Interviewer: The target is DNA-binding protein HU: MNKGDLIENVAKNAALSKTKAALAVNEVFDSISSSLKKGKNVSLVGFGTFSVTKRKARNGRNPQTGETIKIKAAKTPKFKAGKGLKEAVSGK

The starting minibinder is: MTQEEMFERAAEAERLIERLAESGKASTMELVLALAAREIFLMSARNPGEVDPDDFEENFEDFRELFQ

Predicted complex (target, then binder):
Amino acid sequence: MNKGDLIENVAKNAALSKTKAALAVNEVFDSISSSLKKGKNVSLVGFGTFSVTKRKARNGRNPQTGETIKIKAAKTPKFKAGKGLKEAVSGK
Amino acid sequence: MTQEEMFERAAEAERLIERLAESGKASTMELVLALAAREIFLMSARNPGEVDPDDFEENFEDFRELFQ
Repeated sequence: MNKGDLIENVAKNAALSKTKAALAVNEVFDSISSSLKKGKNVSLVGFGTFSVTKRKARNGRNPQTGETIKIKAAKTPKFKAGKGLKEAVSGK
Repeated sequence: MTQEEMFERAAEAERLIERLAESGKASTMELVLALAAREIFLMSARNPGEVDPDDFEENFEDFRELFQ
């Protein structure tokens, strides 16, 4: 399923035009992405939580050469499924 | 972990979601959220220098476990 397929499902199930369904789906994705770029969580009770794992810059070592390397600070997006989604995937 | 490998993970996520959609078990909202989670892997793959590859792999394995 891609984004276009999702938009069609939303239009059908919510009785919306494709244009309005596309606006709604795009806004959901844009709102989540924007919040994560700001380092904020998006918590959807019963479905899941989108978050960012932040790591500080640190020194590491290349295990092949033994050379010390600088590992950059990182912000890694994460999704943790909630109970509702887990039950739907596993079958009720 | 290479950018190509990260894109391959996002493609695997899409295949898992397609199987979920075909099962008829998931609501439209659950499918929206699953696709939003796949977009997170695409965000990371587009900017691989900004993410920790160990965290990325752990996050993907957590996502995959939903489908097992």

Designer: Every structure and outcome here is a computational prediction, with no experimental confirmation.

Interviewer: Is this binder improved by leucine in place of Thr28 and valine in place of Ala36?

Designer: It appears not; predicted binding worsens sharply. Thr28 touches target Val10 and hydrogen-bonds to target Asn13, while Ala36 sits against target Phe29 and Phe50. The variant has no reliable placement. Leucine cannot make that hydrogen bond and valine may crowd the rings, but their effects cannot be separated.

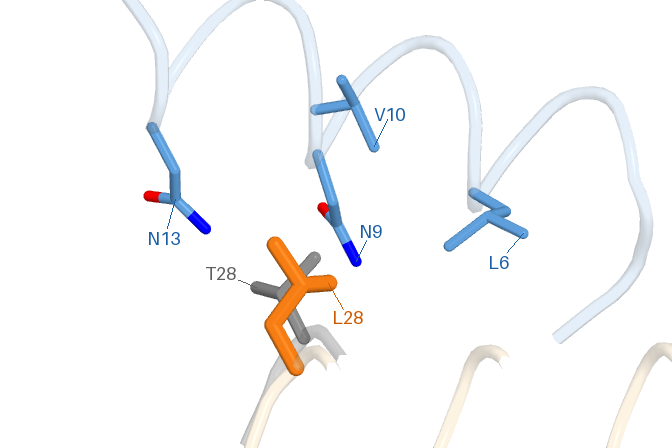
Leucine (orange) in place of Thr28 (gray), with target Leu6, Asn9, Val10 and Asn13 in blue. Each close-up shows one of several predicted models, with close polar atoms joined by dashes; the text counts only contacts that most of the models share.

Interviewer: Weaker or stronger: the binder with methionine in place of Leu35 and leucine in place of Ile40?

Designer: Stronger, by prediction, so this becomes the template, the design that the next step builds on. In helix 2, Met35 keeps the contacts with target Met1 and Leu6 and adds Asn2 and Phe29. Leu40 holds target Leu36, Phe50, Pro77 and Lys78 but loses Phe79. Helix 1 also gains contact with the target's N-terminus. Methionine's flexible reach may help, though either mutation could be responsible.

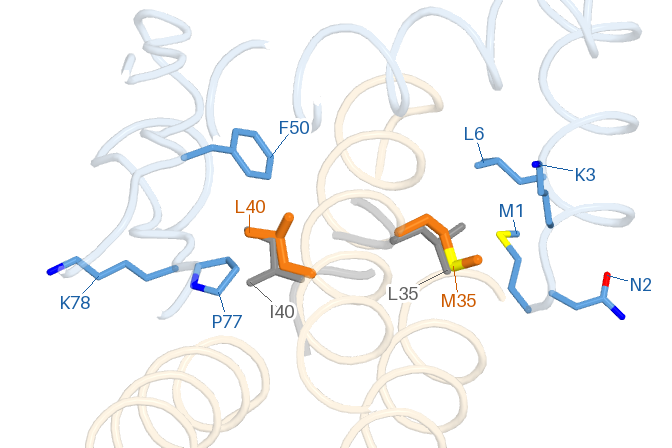
Methionine in place of Leu35 and leucine in place of Ile40, with target Met1, Asn2, Leu6, Phe50 and Pro77.

Interviewer: Serine in place of binder Thr28: good idea or bad idea for binding?

Designer: Neither, really. Modelled binding holds about steady, and the template keeps threonine. Serine gives up the contact with target Val10 but hydrogen-bonds to target Asn9 as well as Asn13. A small side chain with a hydroxyl seems sufficient here.

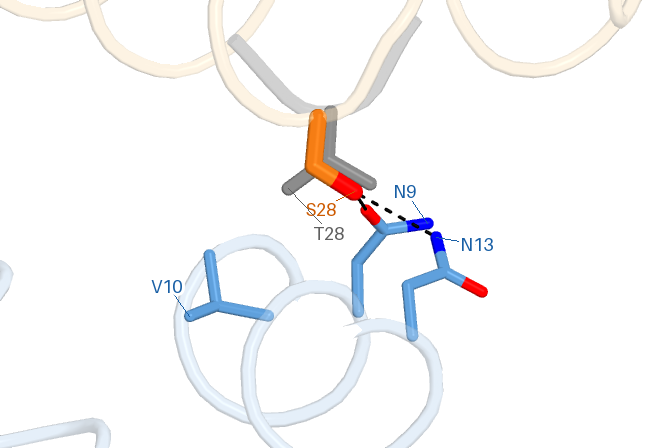
Serine in place of Thr28, with target Asn9, Val10 and Asn13.

Interviewer: How is the favourability of binding affected by serine in place of Glu18 and aspartate in place of Glu50 in the binder?

Designer: It is predicted to go up, and both mutations join the template. Ser18 in helix 1 touches target Met1 and hydrogen-bonds to its backbone, as glutamate does. Asp50, in a loop, keeps the backbone hydrogen bond with target Lys75. Binder Ile17 loses touch with target Met1, so the contacts don't explain the gain.

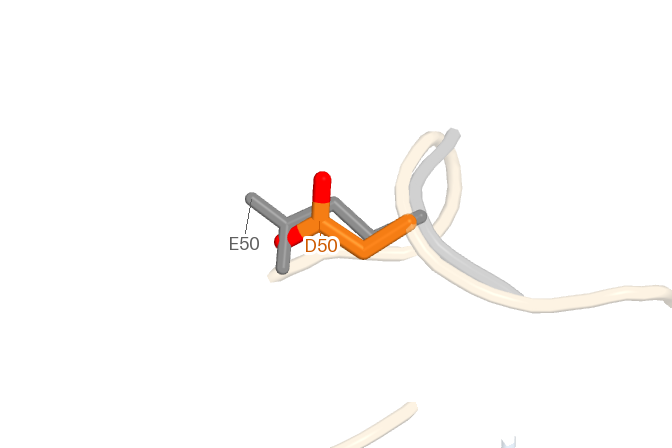
Aspartate in place of Glu50, with no target residue near enough to show.

Interviewer: Are isoleucine in place of Thr28 and tryptophan in place of Val32 expected to increase the binder's affinity?

Designer: No; a large decrease is expected. Val32 touches target Leu6, and tryptophan adds target Val10, Ala24, Val25, Val28 and Phe29. Ile28 rests against target Asn9 and Val10 but loses the hydrogen bond to Asn13. That loss, or strain from the bulky indole, may outweigh the added contact.

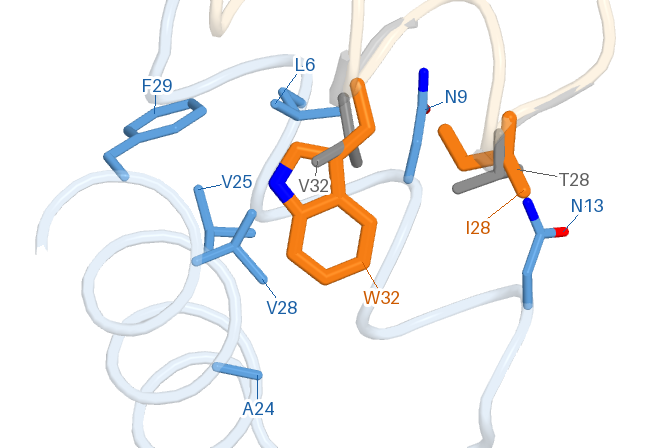
Isoleucine in place of Thr28 and tryptophan in place of Val32, with target Leu6, Asn9, Asn13, Val25 and Phe29.

Interviewer: Is the binder improved by threonine in place of Leu33?

Designer: It appears so; predicted binding strengthens, and Thr33 enters the template. Leucine at this helix 2 position meets target Leu44, Phe47 and Phe50, and threonine exchanges Leu44 for Phe79. The shorter side chain may settle more comfortably among the rings, even though contacts with target Lys78 and Ser33 are lost elsewhere.

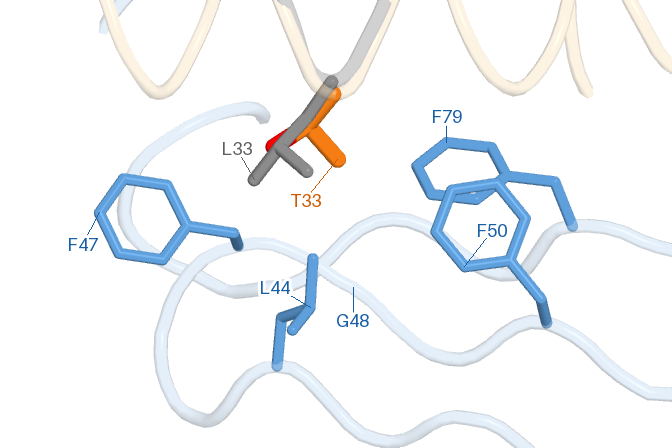
Threonine in place of Leu33, with target Leu44, Phe47, Phe50 and Phe79.

Interviewer: Weaker or stronger: the binder with tyrosine in place of Glu14 and arginine in place of Asn59?

Designer: Much weaker in the prediction, with no dependable bound arrangement. Glu14 lies against target Met1 and Asn2 and hydrogen-bonds to the latter's backbone. Asn59, in helix 3, bonds to the backbone of target Pro77 and touches Lys78. Such bonds need precise reach, which either larger replacement could upset.

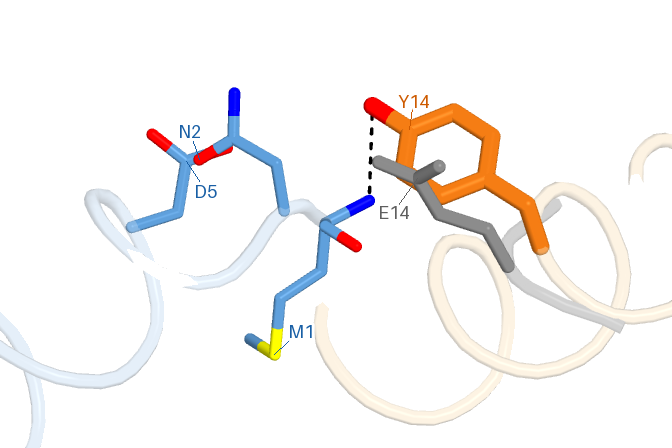
Tyrosine in place of Glu14, with target Met1, Asn2 and Asp5.

Interviewer: Phenylalanine in place of binder Ala37: good idea or bad idea for binding?

Designer: Bad idea; computed binding drops steeply. Both side chains touch target Phe79, so the ring finds no new partner. Binder Ile17 regains target Met1, while binder Lys25 loses target Gly91. My inference is that the bulk shifts how helix 2 sits.

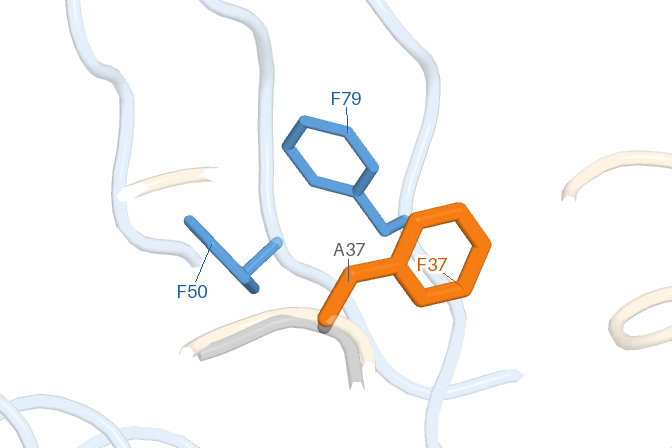
Phenylalanine in place of Ala37, with target Phe50 and Phe79.

Interviewer: How does the favourability of binding respond to aspartate in place of Leu31 and valine in place of Leu66 in the binder?

Designer: It goes far down in the prediction, and the binder's position becomes uncertain. Leu31 covers target Met1, and Leu66 in helix 3 reaches target Ala81 and Lys86. Aspartate would put a charge beside a nonpolar side chain, and valine may fall short. Either could account for the loss.

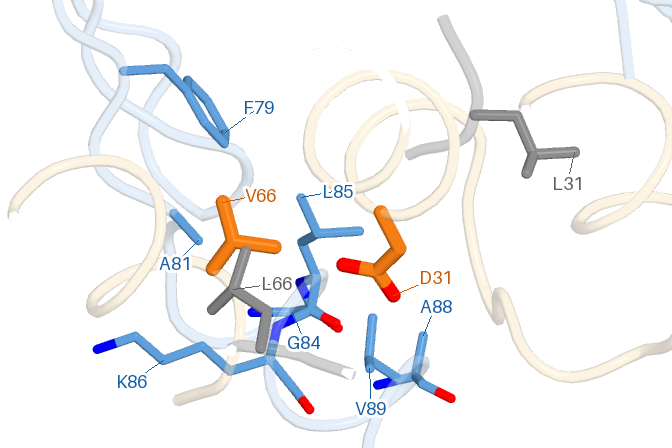
Aspartate in place of Leu31 and valine in place of Leu66, overlaid on the template's pose, with target Ala81, Leu85, Lys86 and Val89.

Interviewer: Is tyrosine in place of Leu40 expected to increase the binder's affinity?

Designer: No; a large decrease is expected. Leu40 nestles among target Leu36, Phe50 and Pro77, whereas tyrosine yields no convincing complex. A rigid ring with a polar tip probably fits poorly in that hydrophobic hollow.

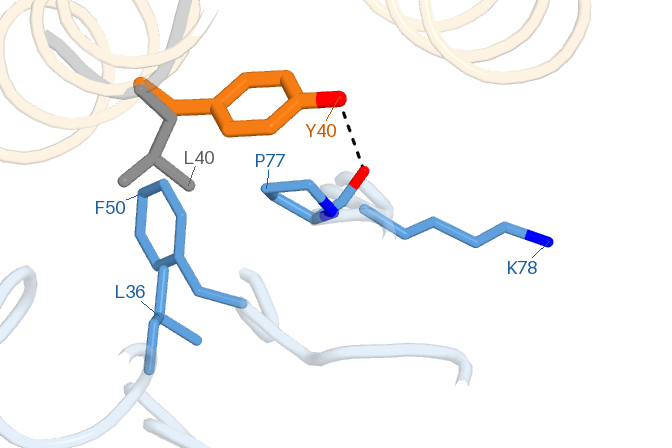
Tyrosine in place of Leu40, with target Leu36, Phe50, Pro77 and Lys78.

Interviewer: Is the binder improved by leucine in place of Ala34?

Designer: It appears so; modelled affinity rises, and the template takes Leu34. Alanine only grazes target Leu85, while leucine rests against it, plausibly filling a hydrophobic gap beside helix 2. Binder Leu40 also recovers its contacts with target Lys78 and Phe79.

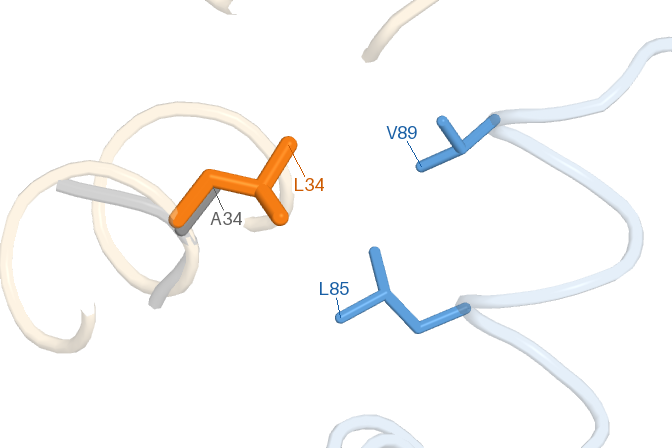
Leucine in place of Ala34, with target Leu85 and Val89.

Interviewer: Weaker or stronger: the binder with glutamine in place of Asp50 and aspartate in place of Asn59?

Designer: Far weaker, as predicted, and without a trustworthy placement. Asp50 bonds to target Lys75 through its backbone, which glutamine could also do. Asn59 donates a hydrogen bond to the backbone of target Pro77, which a charged aspartate side chain cannot. That points toward position 59, though this step doesn't isolate it.

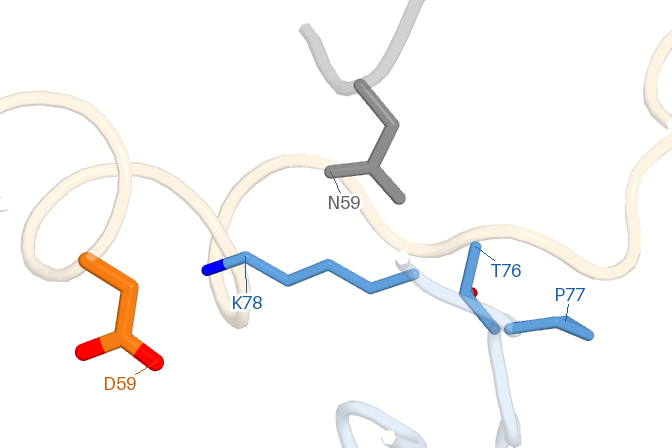
Aspartate in place of Asn59, overlaid on the template's pose, with target Thr76, Pro77 and Lys78.

Interviewer: Leucine in place of Ala21 and tyrosine in place of Ala36: good idea or bad idea for the binder?

Designer: Bad idea; predicted binding falls a long way, and no clear binding mode emerges. Ala21 in helix 1 touches target Met1, and Ala36 faces target Phe29 and Phe50. Both replacements are much larger, so either may hold the surfaces apart.

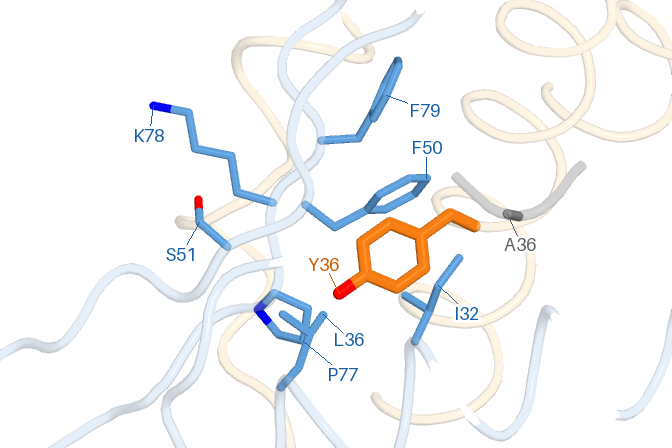
Tyrosine in place of Ala36, overlaid on the template's pose, with target Ile32, Leu36, Phe50 and Phe79.

Interviewer: How is the favourability of binding affected by methionine in place of Ala36 and leucine in place of Ala37 in the binder?

Designer: It is computed to go down greatly. These neighbouring alanines bring helix 2 close to target Phe29, Phe50 and Phe79. With both enlarged, the binder cannot be placed with confidence, which suggests there is little spare room.

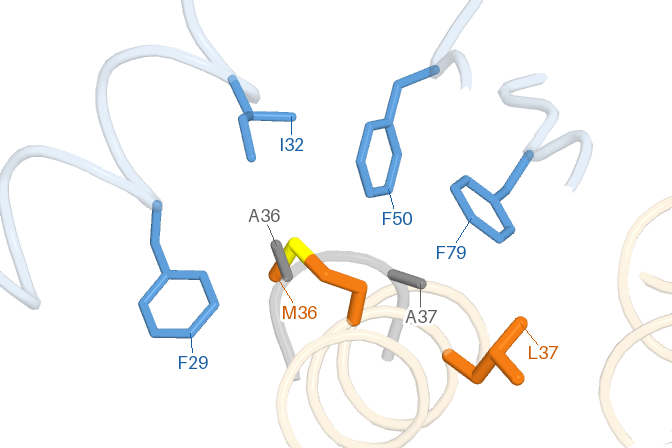
Methionine in place of Ala36 and leucine in place of Ala37, with target Phe29, Ile32, Phe50 and Phe79.

Interviewer: Are methionine in place of Ala37 and threonine in place of Leu40 expected to increase the binder's affinity?

Designer: No; a steep decrease is expected. Met37 keeps target Phe79 and adds Phe50, but Thr40 retains only target Phe50 and Pro77, losing Leu36, Lys78 and Phe79. Binder Thr33 also loses target Phe50. One site may be overfilled and the other underfilled.

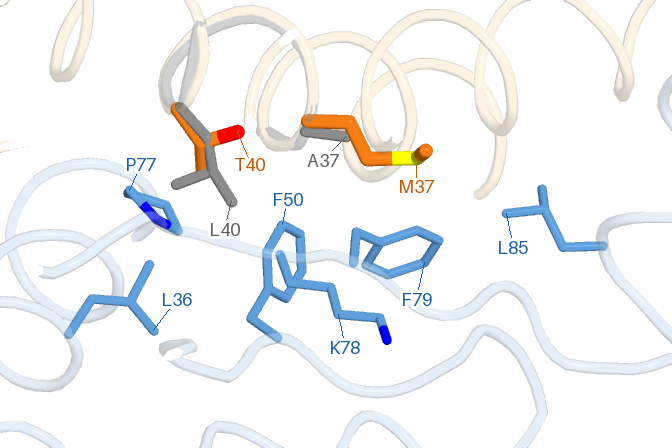
Methionine in place of Ala37 and threonine in place of Leu40, with target Leu36, Phe50, Pro77 and Phe79.

Interviewer: Is the binder improved by tyrosine in place of Met29 and asparagine in place of Asp52?

Designer: It appears not; predicted binding is far worse. Met29 leans on target Phe47, and Asp52 in the loop makes a backbone hydrogen bond to target Thr76. Neither replacement keeps a consistent target contact. Tyrosine may adapt less readily than flexible methionine, or removing the charge may alter the loop.

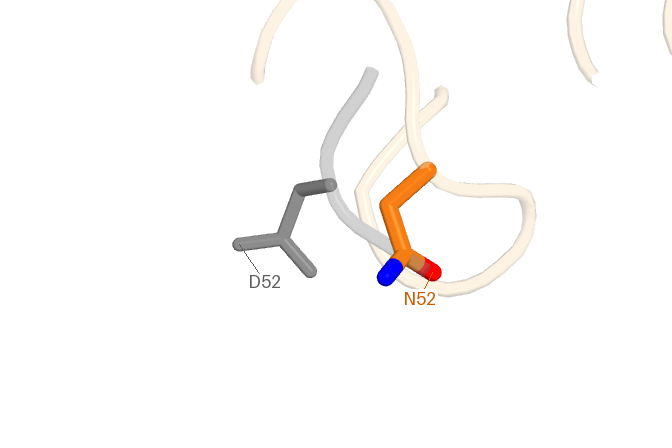
Asparagine in place of Asp52, with the template overlaid on the variant's pose and no target residue near enough to show.

Interviewer: Weaker or stronger: the binder with isoleucine in place of Ala37?

Designer: Much weaker, by prediction. Alanine fits against target Phe79, but isoleucine leaves the complex poorly defined. It branches right beside the backbone, probably putting bulk where space is tight.

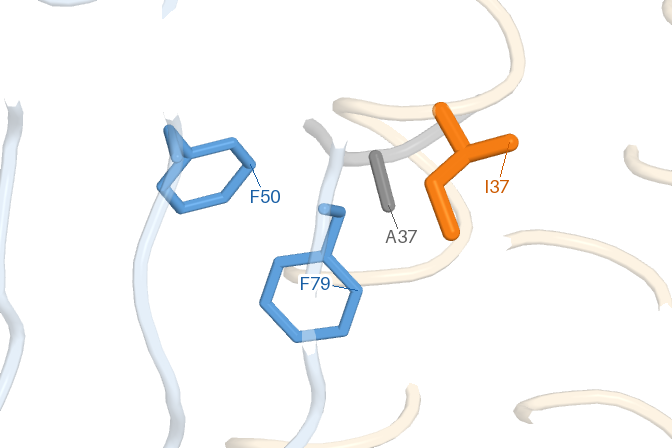
Isoleucine in place of Ala37, overlaid on the template's pose, with target Phe50 and Phe79.

Interviewer: Leucine in place of binder Ala37, by itself: good idea or bad idea?

Designer: Bad idea; modelled binding drops, though less than with isoleucine or phenylalanine. Leu37 touches target Phe50 as well as Phe79, but binder Leu40 loses target Lys78 and Phe79, and binder Leu66 loses target Lys86. It seems to act as a wedge. The larger drop when it is paired with Met36 suggests that the methionine adds harm of its own.

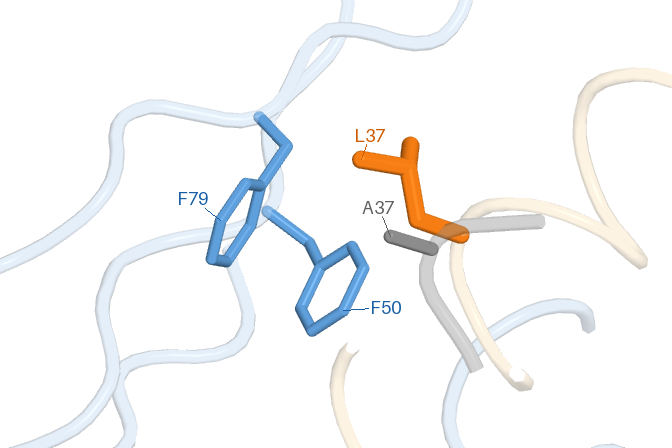
Leucine in place of Ala37, with target Phe50 and Phe79.

Interviewer: Which design comes out best overall?

Designer: The template carrying Ser18, Thr33, Leu34, Met35, Leu40 and Asp50. It is predicted to bind far better than the start, with a confidently modelled interface. Its sequence is: MTQEEMFERAAEAERLISRLAESGKASTMELVTLMAARELFLMSARNPGDVDPDDFEENFEDFRELFQ

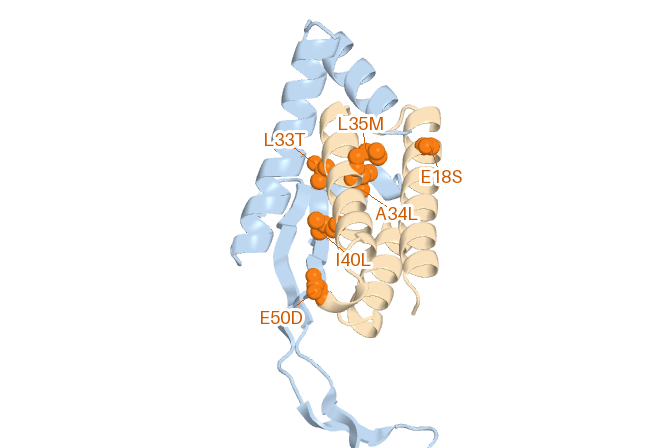
The whole final complex, with the target pale blue, the binder pale orange and the side chains that differ from the start as orange spheres.

Interviewer: What does this target want from a binder?

Designer: The predictions favour a helix 2 that fits closely against target Phe29, Phe47, Phe50 and Phe79. On the binder, that means compact threonine at 33, alanine at 37 and probably alanine at 36. Leucine suits position 34, where it reaches target Leu85, and position 40, among target Leu36, Phe50 and Pro77.

Around that core, the favoured design covers the target's N-terminal residues with binder Glu14, Ser18, Ala21, Leu31 and Met35, and sets binder Leu66 against target Ala81 and Lys86. It keeps a small hydroxyl-bearing residue at binder 28 for target Asn13, a hydrogen-bond donor at binder 59 for target Pro77, and loop backbone bonds to target Lys75 and Thr76. Most of those positions change only in pairs, so their individual roles are less certain.

The predictions argue against extra bulk at binder 36 and 37, tyrosine at 40, and giving up hydrogen bonds simply to gain more contact.